Client: The target is a sequence from Betaproteobacteria annotated as the large subunit of U2 snRNP auxiliary factor, a splicing factor, and may be just one domain. Where does my nanobody sit on it?

Target: MATIFISSLPFRADEAFIRNLFSPFGRVVSVDLHADWVNPTHEPYAYVDLETSDPKLAVDALDGQKFGQNHIRVHKRVILPTSPVKAV

Starting nanobody: ELQLVESGGGLVQAGGSLTVSCAASGRTTGIFLMGWSRQAPGKERELVAVIMNNGKITYADTVKGRFTISRDNAKNTLYLQMNSLKPEDTAMYYCAAIVINNYLSFYWGQGTQVTVSG

A model of the two together, with the target as the first chain:
Amino acid sequence: MATIFISSLPFRADEAFIRNLFSPFGRVVSVDLHADWVNPTHEPYAYVDLETSDPKLAVDALDGQKFGQNHIRVHKRVILPTSPVKAV
Amino acid sequence: ELQLVESGGGLVQAGGSLTVSCAASGRTTGIFLMGWSRQAPGKERELVAVIMNNGKITYADTVKGRFTISRDNAKNTLYLQMNSLKPEDTAMYYCAAIVINNYLSFYWGQGTQVTVSG
């Protein structure tokens, strides 16, 4: 299980768009989509929980890809244990 | 609608080579990505190689260096050249595609069996 962050999505992107986009790479467990479809300047973003043996494949294939006028950004979300991040 | 038909599977000895093909027909405009997935008995389907509409190619670590994906746009055909085959590569190999129009559509074919003995 990996959480993927995707941003700079097309204005009308919905959950089905995201599920279909990630379906080649693994089983989509959940999509937490943040969209404002009444504001055309809003670029939706989402957190995707993906069951996959190779989450890097999804990131490497999709990051920077063009959808219309948008170049999406895709990153694996780093989920650290409860240990604090050192501030140095 | 996009249709995907795989071919070229068969029995091959460990260490051997085999190329599988995927013919795309019907509505072939708007293809965003094409790729090869595989499913071994008792395992989940896994993507092993993908080529994006801009030509970017990405491989799973398990096949990198041994498999080569390519696409002939004139023939609308996707290929997977598999070298240095191992018994662990035995699986049903599926062609997959995402098409963009007003929304994304995901397609896959019926698969072609690759069996690596030895």

Consultant: It covers a largely helical surface, along with a neighbouring strand and loops. The structures and all effects on binding come from a prediction model, so take them as plausible estimates rather than measurements. Numbering runs sequentially along each chain, not by an antibody scheme. Every mutation is in the nanobody, and each mutant is compared with the baseline, the best design so far.

Client: N54 in CDR2 hydrogen-bonds to target Q65. What does N54H do?

Consultant: The mutant is predicted to bind more weakly. Histidine finds no lasting partner, and binder F32 loses target L21, although binder E46 gains a hydrogen bond to target S53. The ring probably cannot reproduce the geometry of asparagine's bond.

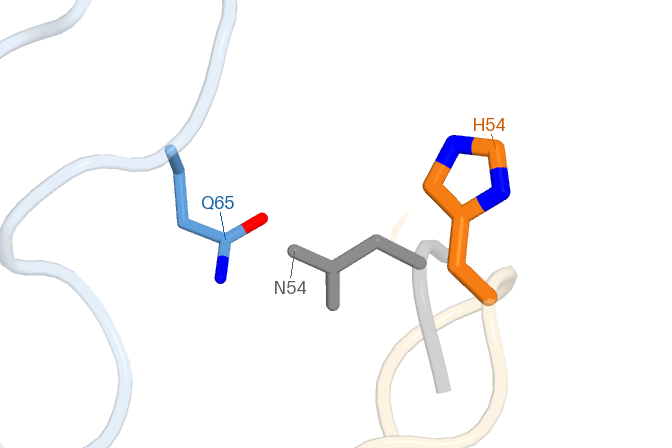
N54H is shown near target Q65, with the old side chain gray, the new one orange and the target residue blue. Only one of the repeated predictions is pictured each time, with dashes for its possible hydrogen bonds; the discussion ignores those that don't recur across predictions.

Client: F32 in CDR1 rests against target L21, L62, Q65 and F67. How does F32G fare?

Consultant: Predicted affinity is far lower, and the nanobody has no reliable placement on the target. Removing the side chain presumably leaves a mostly hydrophobic patch uncovered.

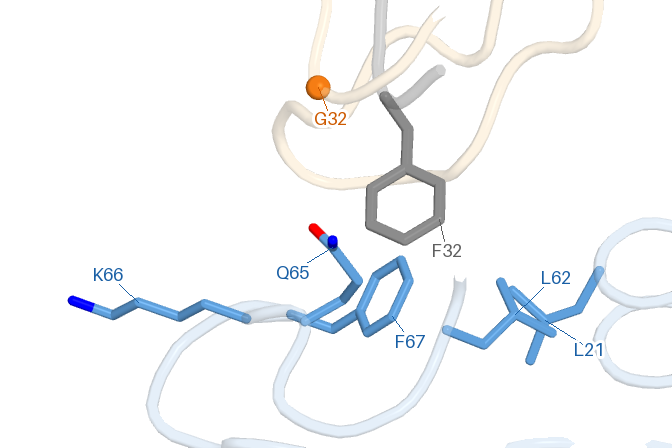
F32G is shown with target L21, L62, Q65, K66 and F67.

Client: And F32L, at the same patch?

Consultant: It is predicted to destabilize the complex. Leucine keeps target Q65 and F67 but loses L21 and L62. Being hydrophobic seems insufficient here without the reach of an aromatic ring.

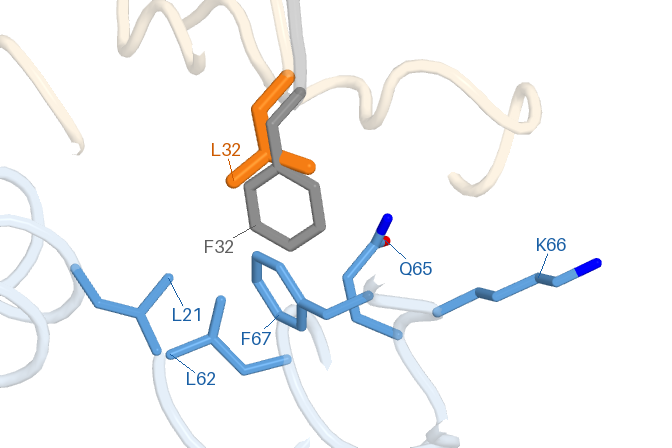
F32L appears beside target L21, L62, Q65, K66 and F67.

Client: L104 in CDR3 lies against target F17 and L21, and its backbone hydrogen-bonds to target N20. What about L104K?

Consultant: This mutant is predicted to bind much more weakly, and no dependable arrangement of the complex emerges. A likely cause is the cost of pressing a charged group against two nonpolar side chains.

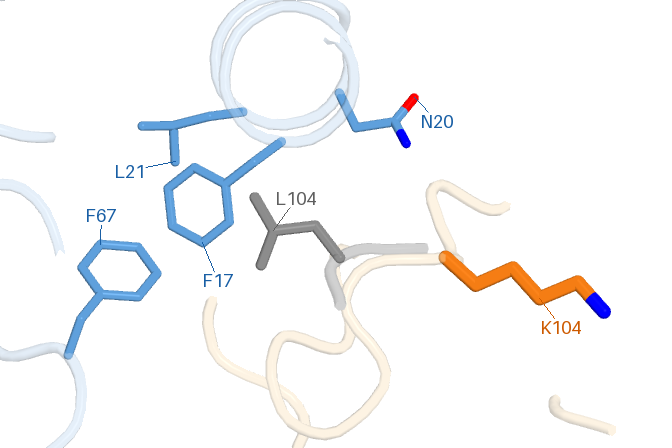
L104K is laid onto the baseline's pose, with target F17, N20, L21 and F67.

Client: What if F32S replaces the ring that meets target L21, L62, Q65 and F67?

Consultant: That is predicted to destabilize the complex greatly. As with glycine, the nanobody's position becomes uncertain. Serine is probably too small and polar to cover the patch.

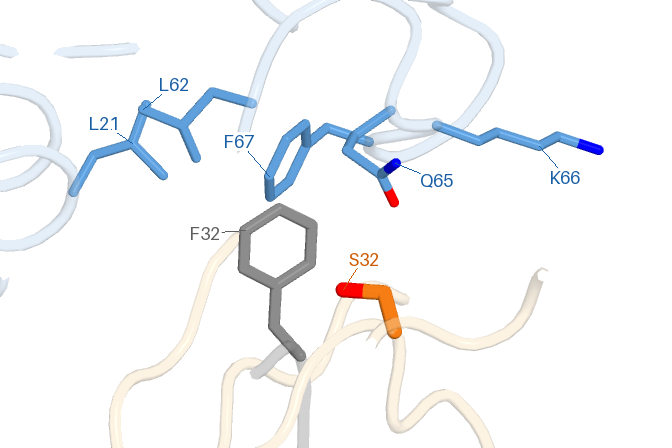
F32S is drawn with target L21, L62, Q65, K66 and F67.

Client: F106 in CDR3 leans on target S23 and P24. What happens with F106S?

Consultant: Predicted affinity is about the same, so the baseline stays. Serine only grazes target N20 and S23, while the binder's framework residue W108 picks up target P24. That contact may make up for the missing ring.

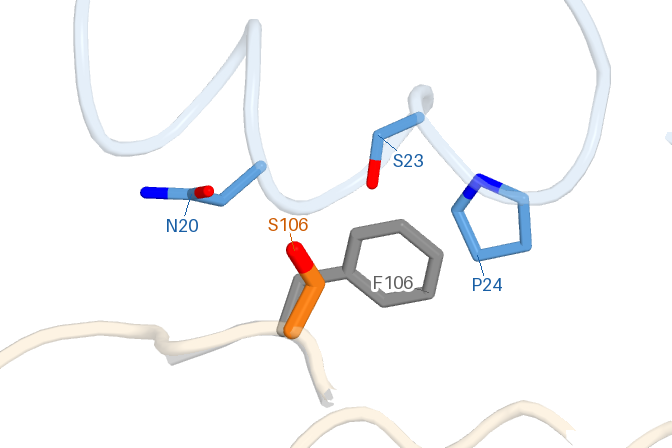
F106S is shown with target N20, S23 and P24.

Client: How about F32W, enlarging the ring against target L21, L62, Q65 and F67?

Consultant: It is predicted to bind about as tightly, and F32 stays. Tryptophan keeps those contacts and hydrogen-bonds to the backbone of target K66, while binder L104 gains target F67. The patch appears to accept either aromatic, with no evident benefit from the extra contacts.

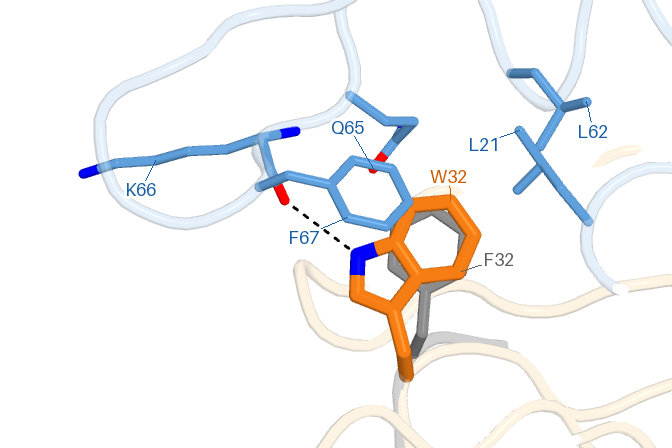
F32W appears with target L21, L62, Q65, K66 and F67.

Client: And F106V, in place of the ring on target S23 and P24?

Consultant: The mutation is predicted to stabilize the complex, and it joins the baseline. Valine settles against target N20, and binder W108 takes up target P24. Serine also brought in W108 without a gain, so the difference may be valine's fuller contact with N20.

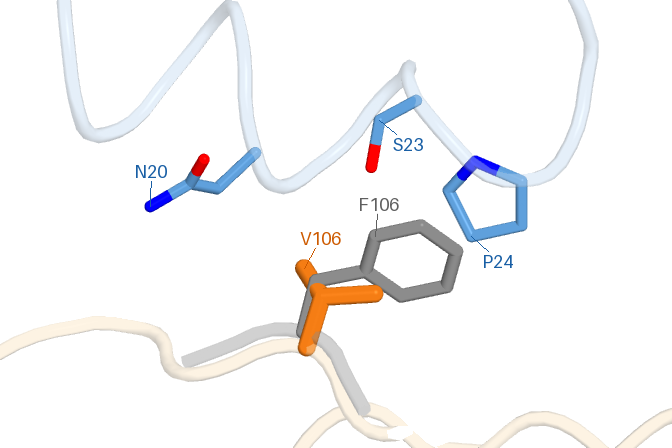
F106V is drawn beside target N20, S23 and P24.

Client: I98 in CDR3 touches target L21 and P24. What does I98V do?

Consultant: Predicted affinity hardly moves, and I98 is kept. Valine, one carbon smaller, holds target P24 but loses L21, suggesting that this particular contact with L21 contributes little.

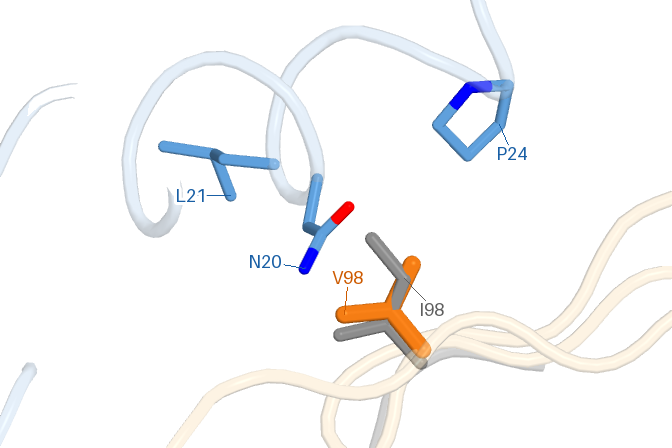
I98V is shown with target N20, L21 and P24.

Client: N53 in CDR2 only brushes target Q65. How does N53Y compare?

Consultant: It is predicted to leave the stability of the complex about unchanged, so it is not carried forward. Tyrosine merely skims target Q65 and K66. The position probably lies too near the rim for a ring to bury much surface.

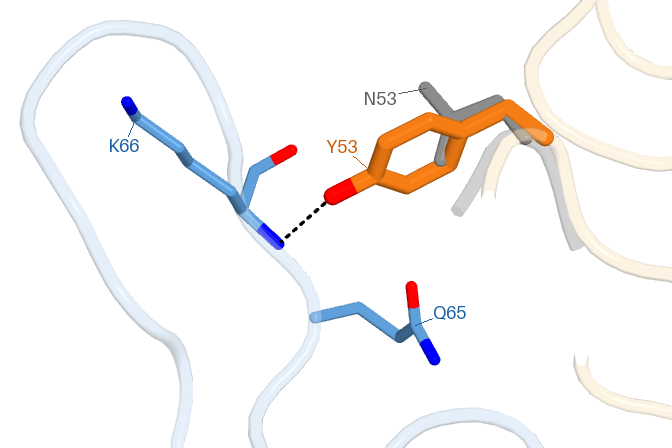
N53Y appears near target Q65 and K66.

Client: With V106 in place, F32 still meets target L21, L62, Q65 and F67. What does F32W do now?

Consultant: Predicted affinity is again similar, and the baseline keeps F32. The bond to target K66's backbone returns, as does binder L104's contact with target F67, while binder M52 loses target A61. Phenylalanine seems to supply what this patch needs already.

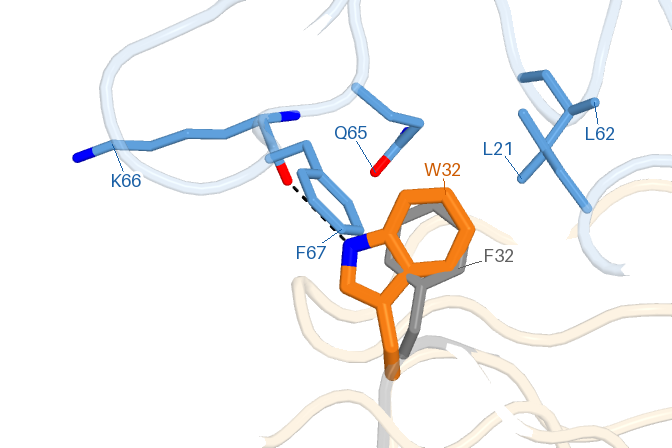
F32W is shown beside target L21, L62, Q65, K66 and F67.

Client: M52 in CDR2 lies across target A61 and Q65. What about M52F?

Consultant: The mutant is predicted to bind about as tightly, so M52 stays. Phenylalanine keeps both contacts and adds target L62, and binder K56 hydrogen-bonds to target A61's backbone. Binder L33 loses target F25, while binder D61 is no longer near the like charge of target D54. These changes may roughly cancel.

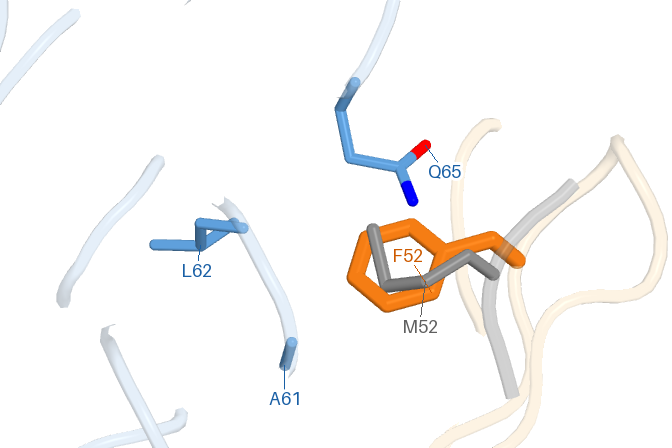
M52F is drawn with target A61, L62 and Q65.

Client: And M52A, shortening that side chain on target A61 and Q65?

Consultant: Predicted affinity is lower. Alanine scarcely reaches target Q65, and binder V50 takes up target A61. Binder L33 and D61 change as they did with phenylalanine, so the loss of nonpolar bulk at position 52 is the likelier cause.

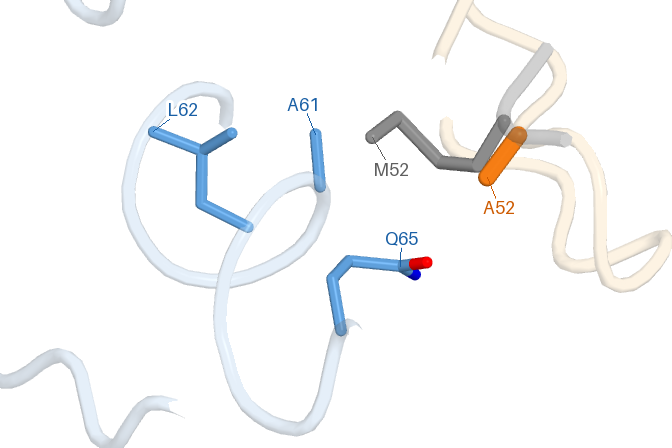
M52A appears with target A61, L62 and Q65.

Client: What if M52D puts a charge where methionine meets target A61 and Q65?

Consultant: It is predicted to destabilize the complex. Aspartate hydrogen-bonds to target Q65 and binder V50 meets target A61, but binder L33 and I98 lose target F25 and L21, respectively. A polar bond apparently cannot replace a large hydrophobic side chain here.

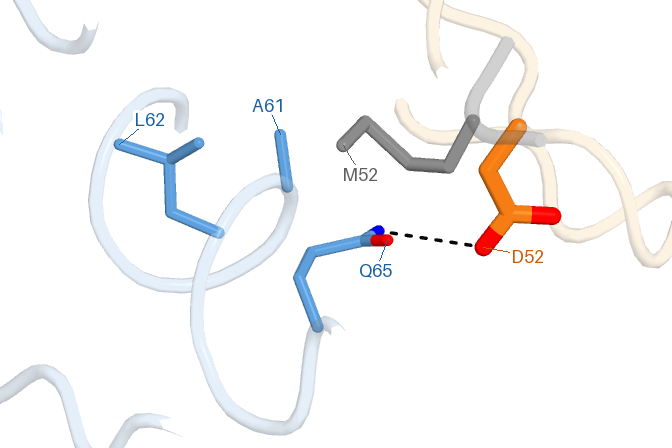
M52D is shown beside target A61, L62 and Q65.

Client: Back at I98, which sits on target L21 and P24, how does I98M fare?

Consultant: It is predicted to bind far more weakly. Methionine touches the same residues, so the contacts do not explain the drop. Since valine is tolerated, the position may need a compact side chain branched near the backbone.

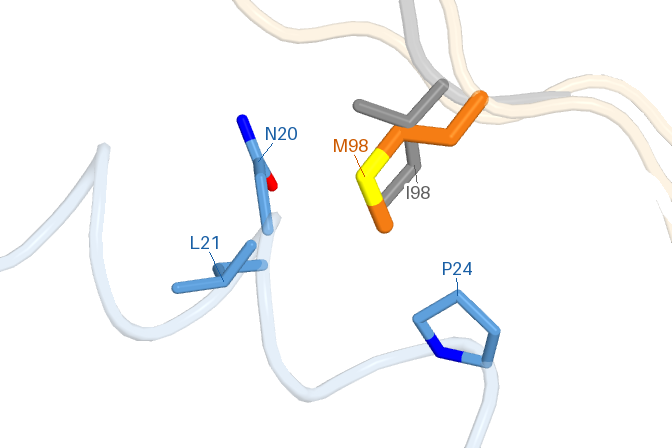
I98M is drawn with target N20, L21 and P24.

Client: N102 in CDR3 has no consistent contact with the target. What does N102F do?

Consultant: There is little change in predicted affinity, and the baseline stands. The ring only brushes target R12, probably too lightly to matter.

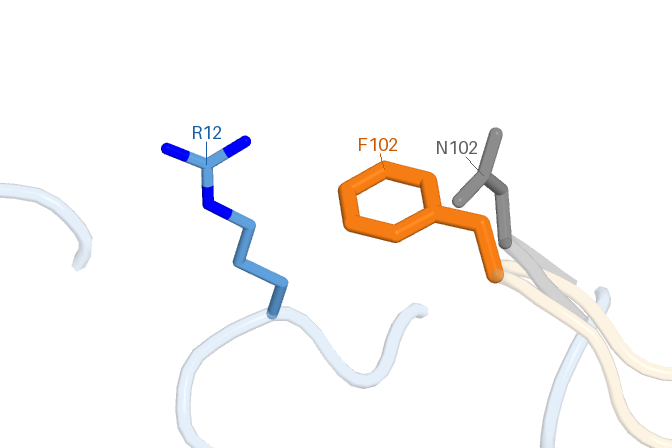
N102F appears near target R12.

Client: And N102G, removing that unengaged side chain?

Consultant: This mutant is predicted to bind more tightly, so G102 joins V106 in the baseline. Glycine has no regular target partner either, leaving the contacts silent on why. Its backbone freedom may let CDR3 turn with less strain.

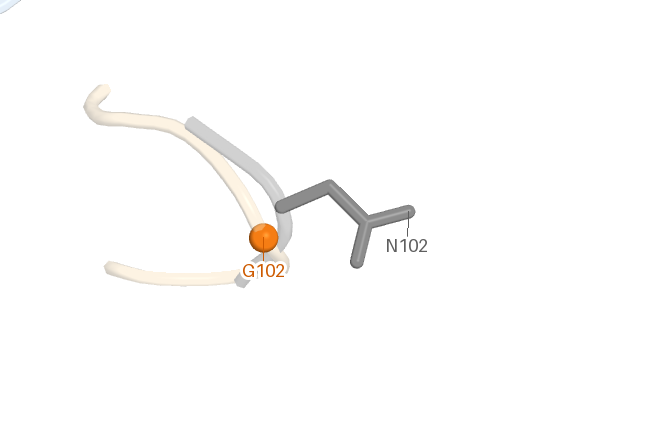
N102G is shown with no target residue close enough to draw.

Client: I100 in CDR3 rests on target F67. What happens with I100D?

Consultant: Predicted affinity is higher, and the mutation is carried forward. Aspartate trades that contact for a salt bridge with target R12, and the backbone of binder G102 hydrogen-bonds to the same arginine. A bond between binder E46 and target S53 is lost. Pairing with the positive charge probably outweighs the losses, though whether this depends on G102 is unknown.

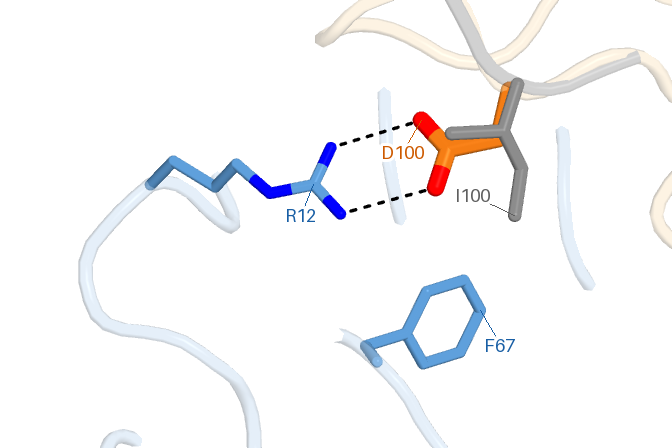
I100D is drawn with target R12 and F67.

Client: On this baseline, I98 still touches target L21 and P24. How does I98V compare?

Consultant: The complex is predicted to be about equally stable, so I98 remains. Valine again keeps only target P24, while binder L104 gains target F67 and binder E46 regains its bond to target S53. Either branched residue seems to fit.

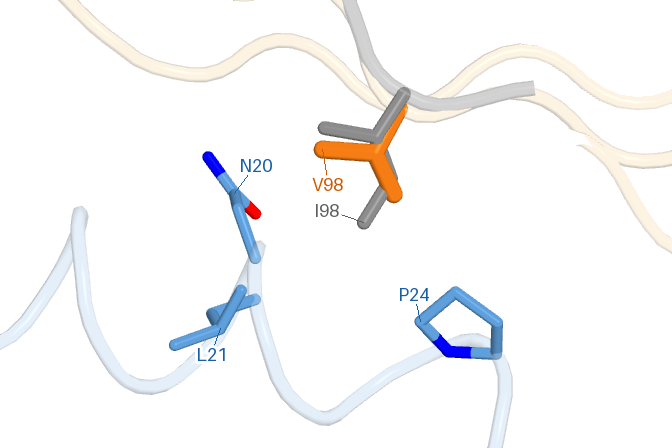
I98V appears beside target N20, L21 and P24.

Client: Which design comes out best overall?

Consultant: The one carrying I100D, N102G and F106V, which is predicted to bind far more tightly than the start and has a confidently modelled interface.

Its sequence: ELQLVESGGGLVQAGGSLTVSCAASGRTTGIFLMGWSRQAPGKERELVAVIMNNGKITYADTVKGRFTISRDNAKNTLYLQMNSLKPEDTAMYYCAAIVDNGYLSVYWGQGTQVTVSG

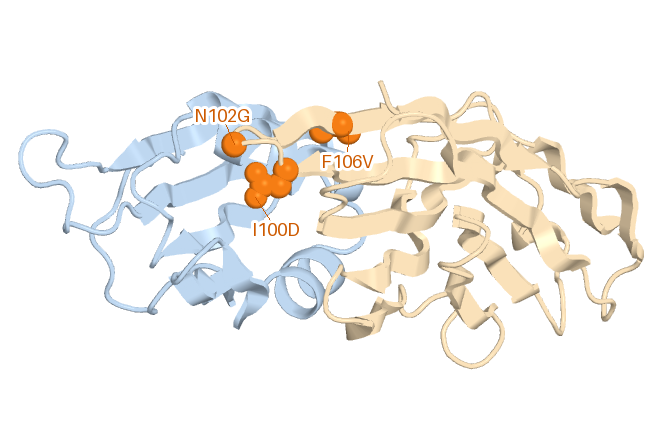
The whole final complex is shown with the target pale blue, the binder pale orange and the changes I100D, N102G and F106V as orange spheres.

Client: So what does this target want from a binder?

Consultant: The predictions favor a hydrophobic core with polar partners around it. In the core, they favor an aromatic at binder position 32 over target L21, L62, Q65 and F67, and leucine at 104 against target F17 and L21. Position 52 suits methionine or phenylalanine on target A61 and Q65, and 98 suits isoleucine or valine on target P24. The best design also keeps binder L33 and L47 on target F25, though no mutant tests them.

Around that core, they favor binder N54 bonding to target Q65, aspartate at 100 paired with target R12, and glycine at 102. Valine at 106 fits against target N20, with binder W108 covering target P24.

They disfavor shrinking the side chain at 32 or 52, lysine at 104, aspartate at 52, methionine at 98 and histidine at 54. Charge appears to help where the target offers an opposite charge, while larger rings at 32, 53 or 102 bring no predicted gain in affinity.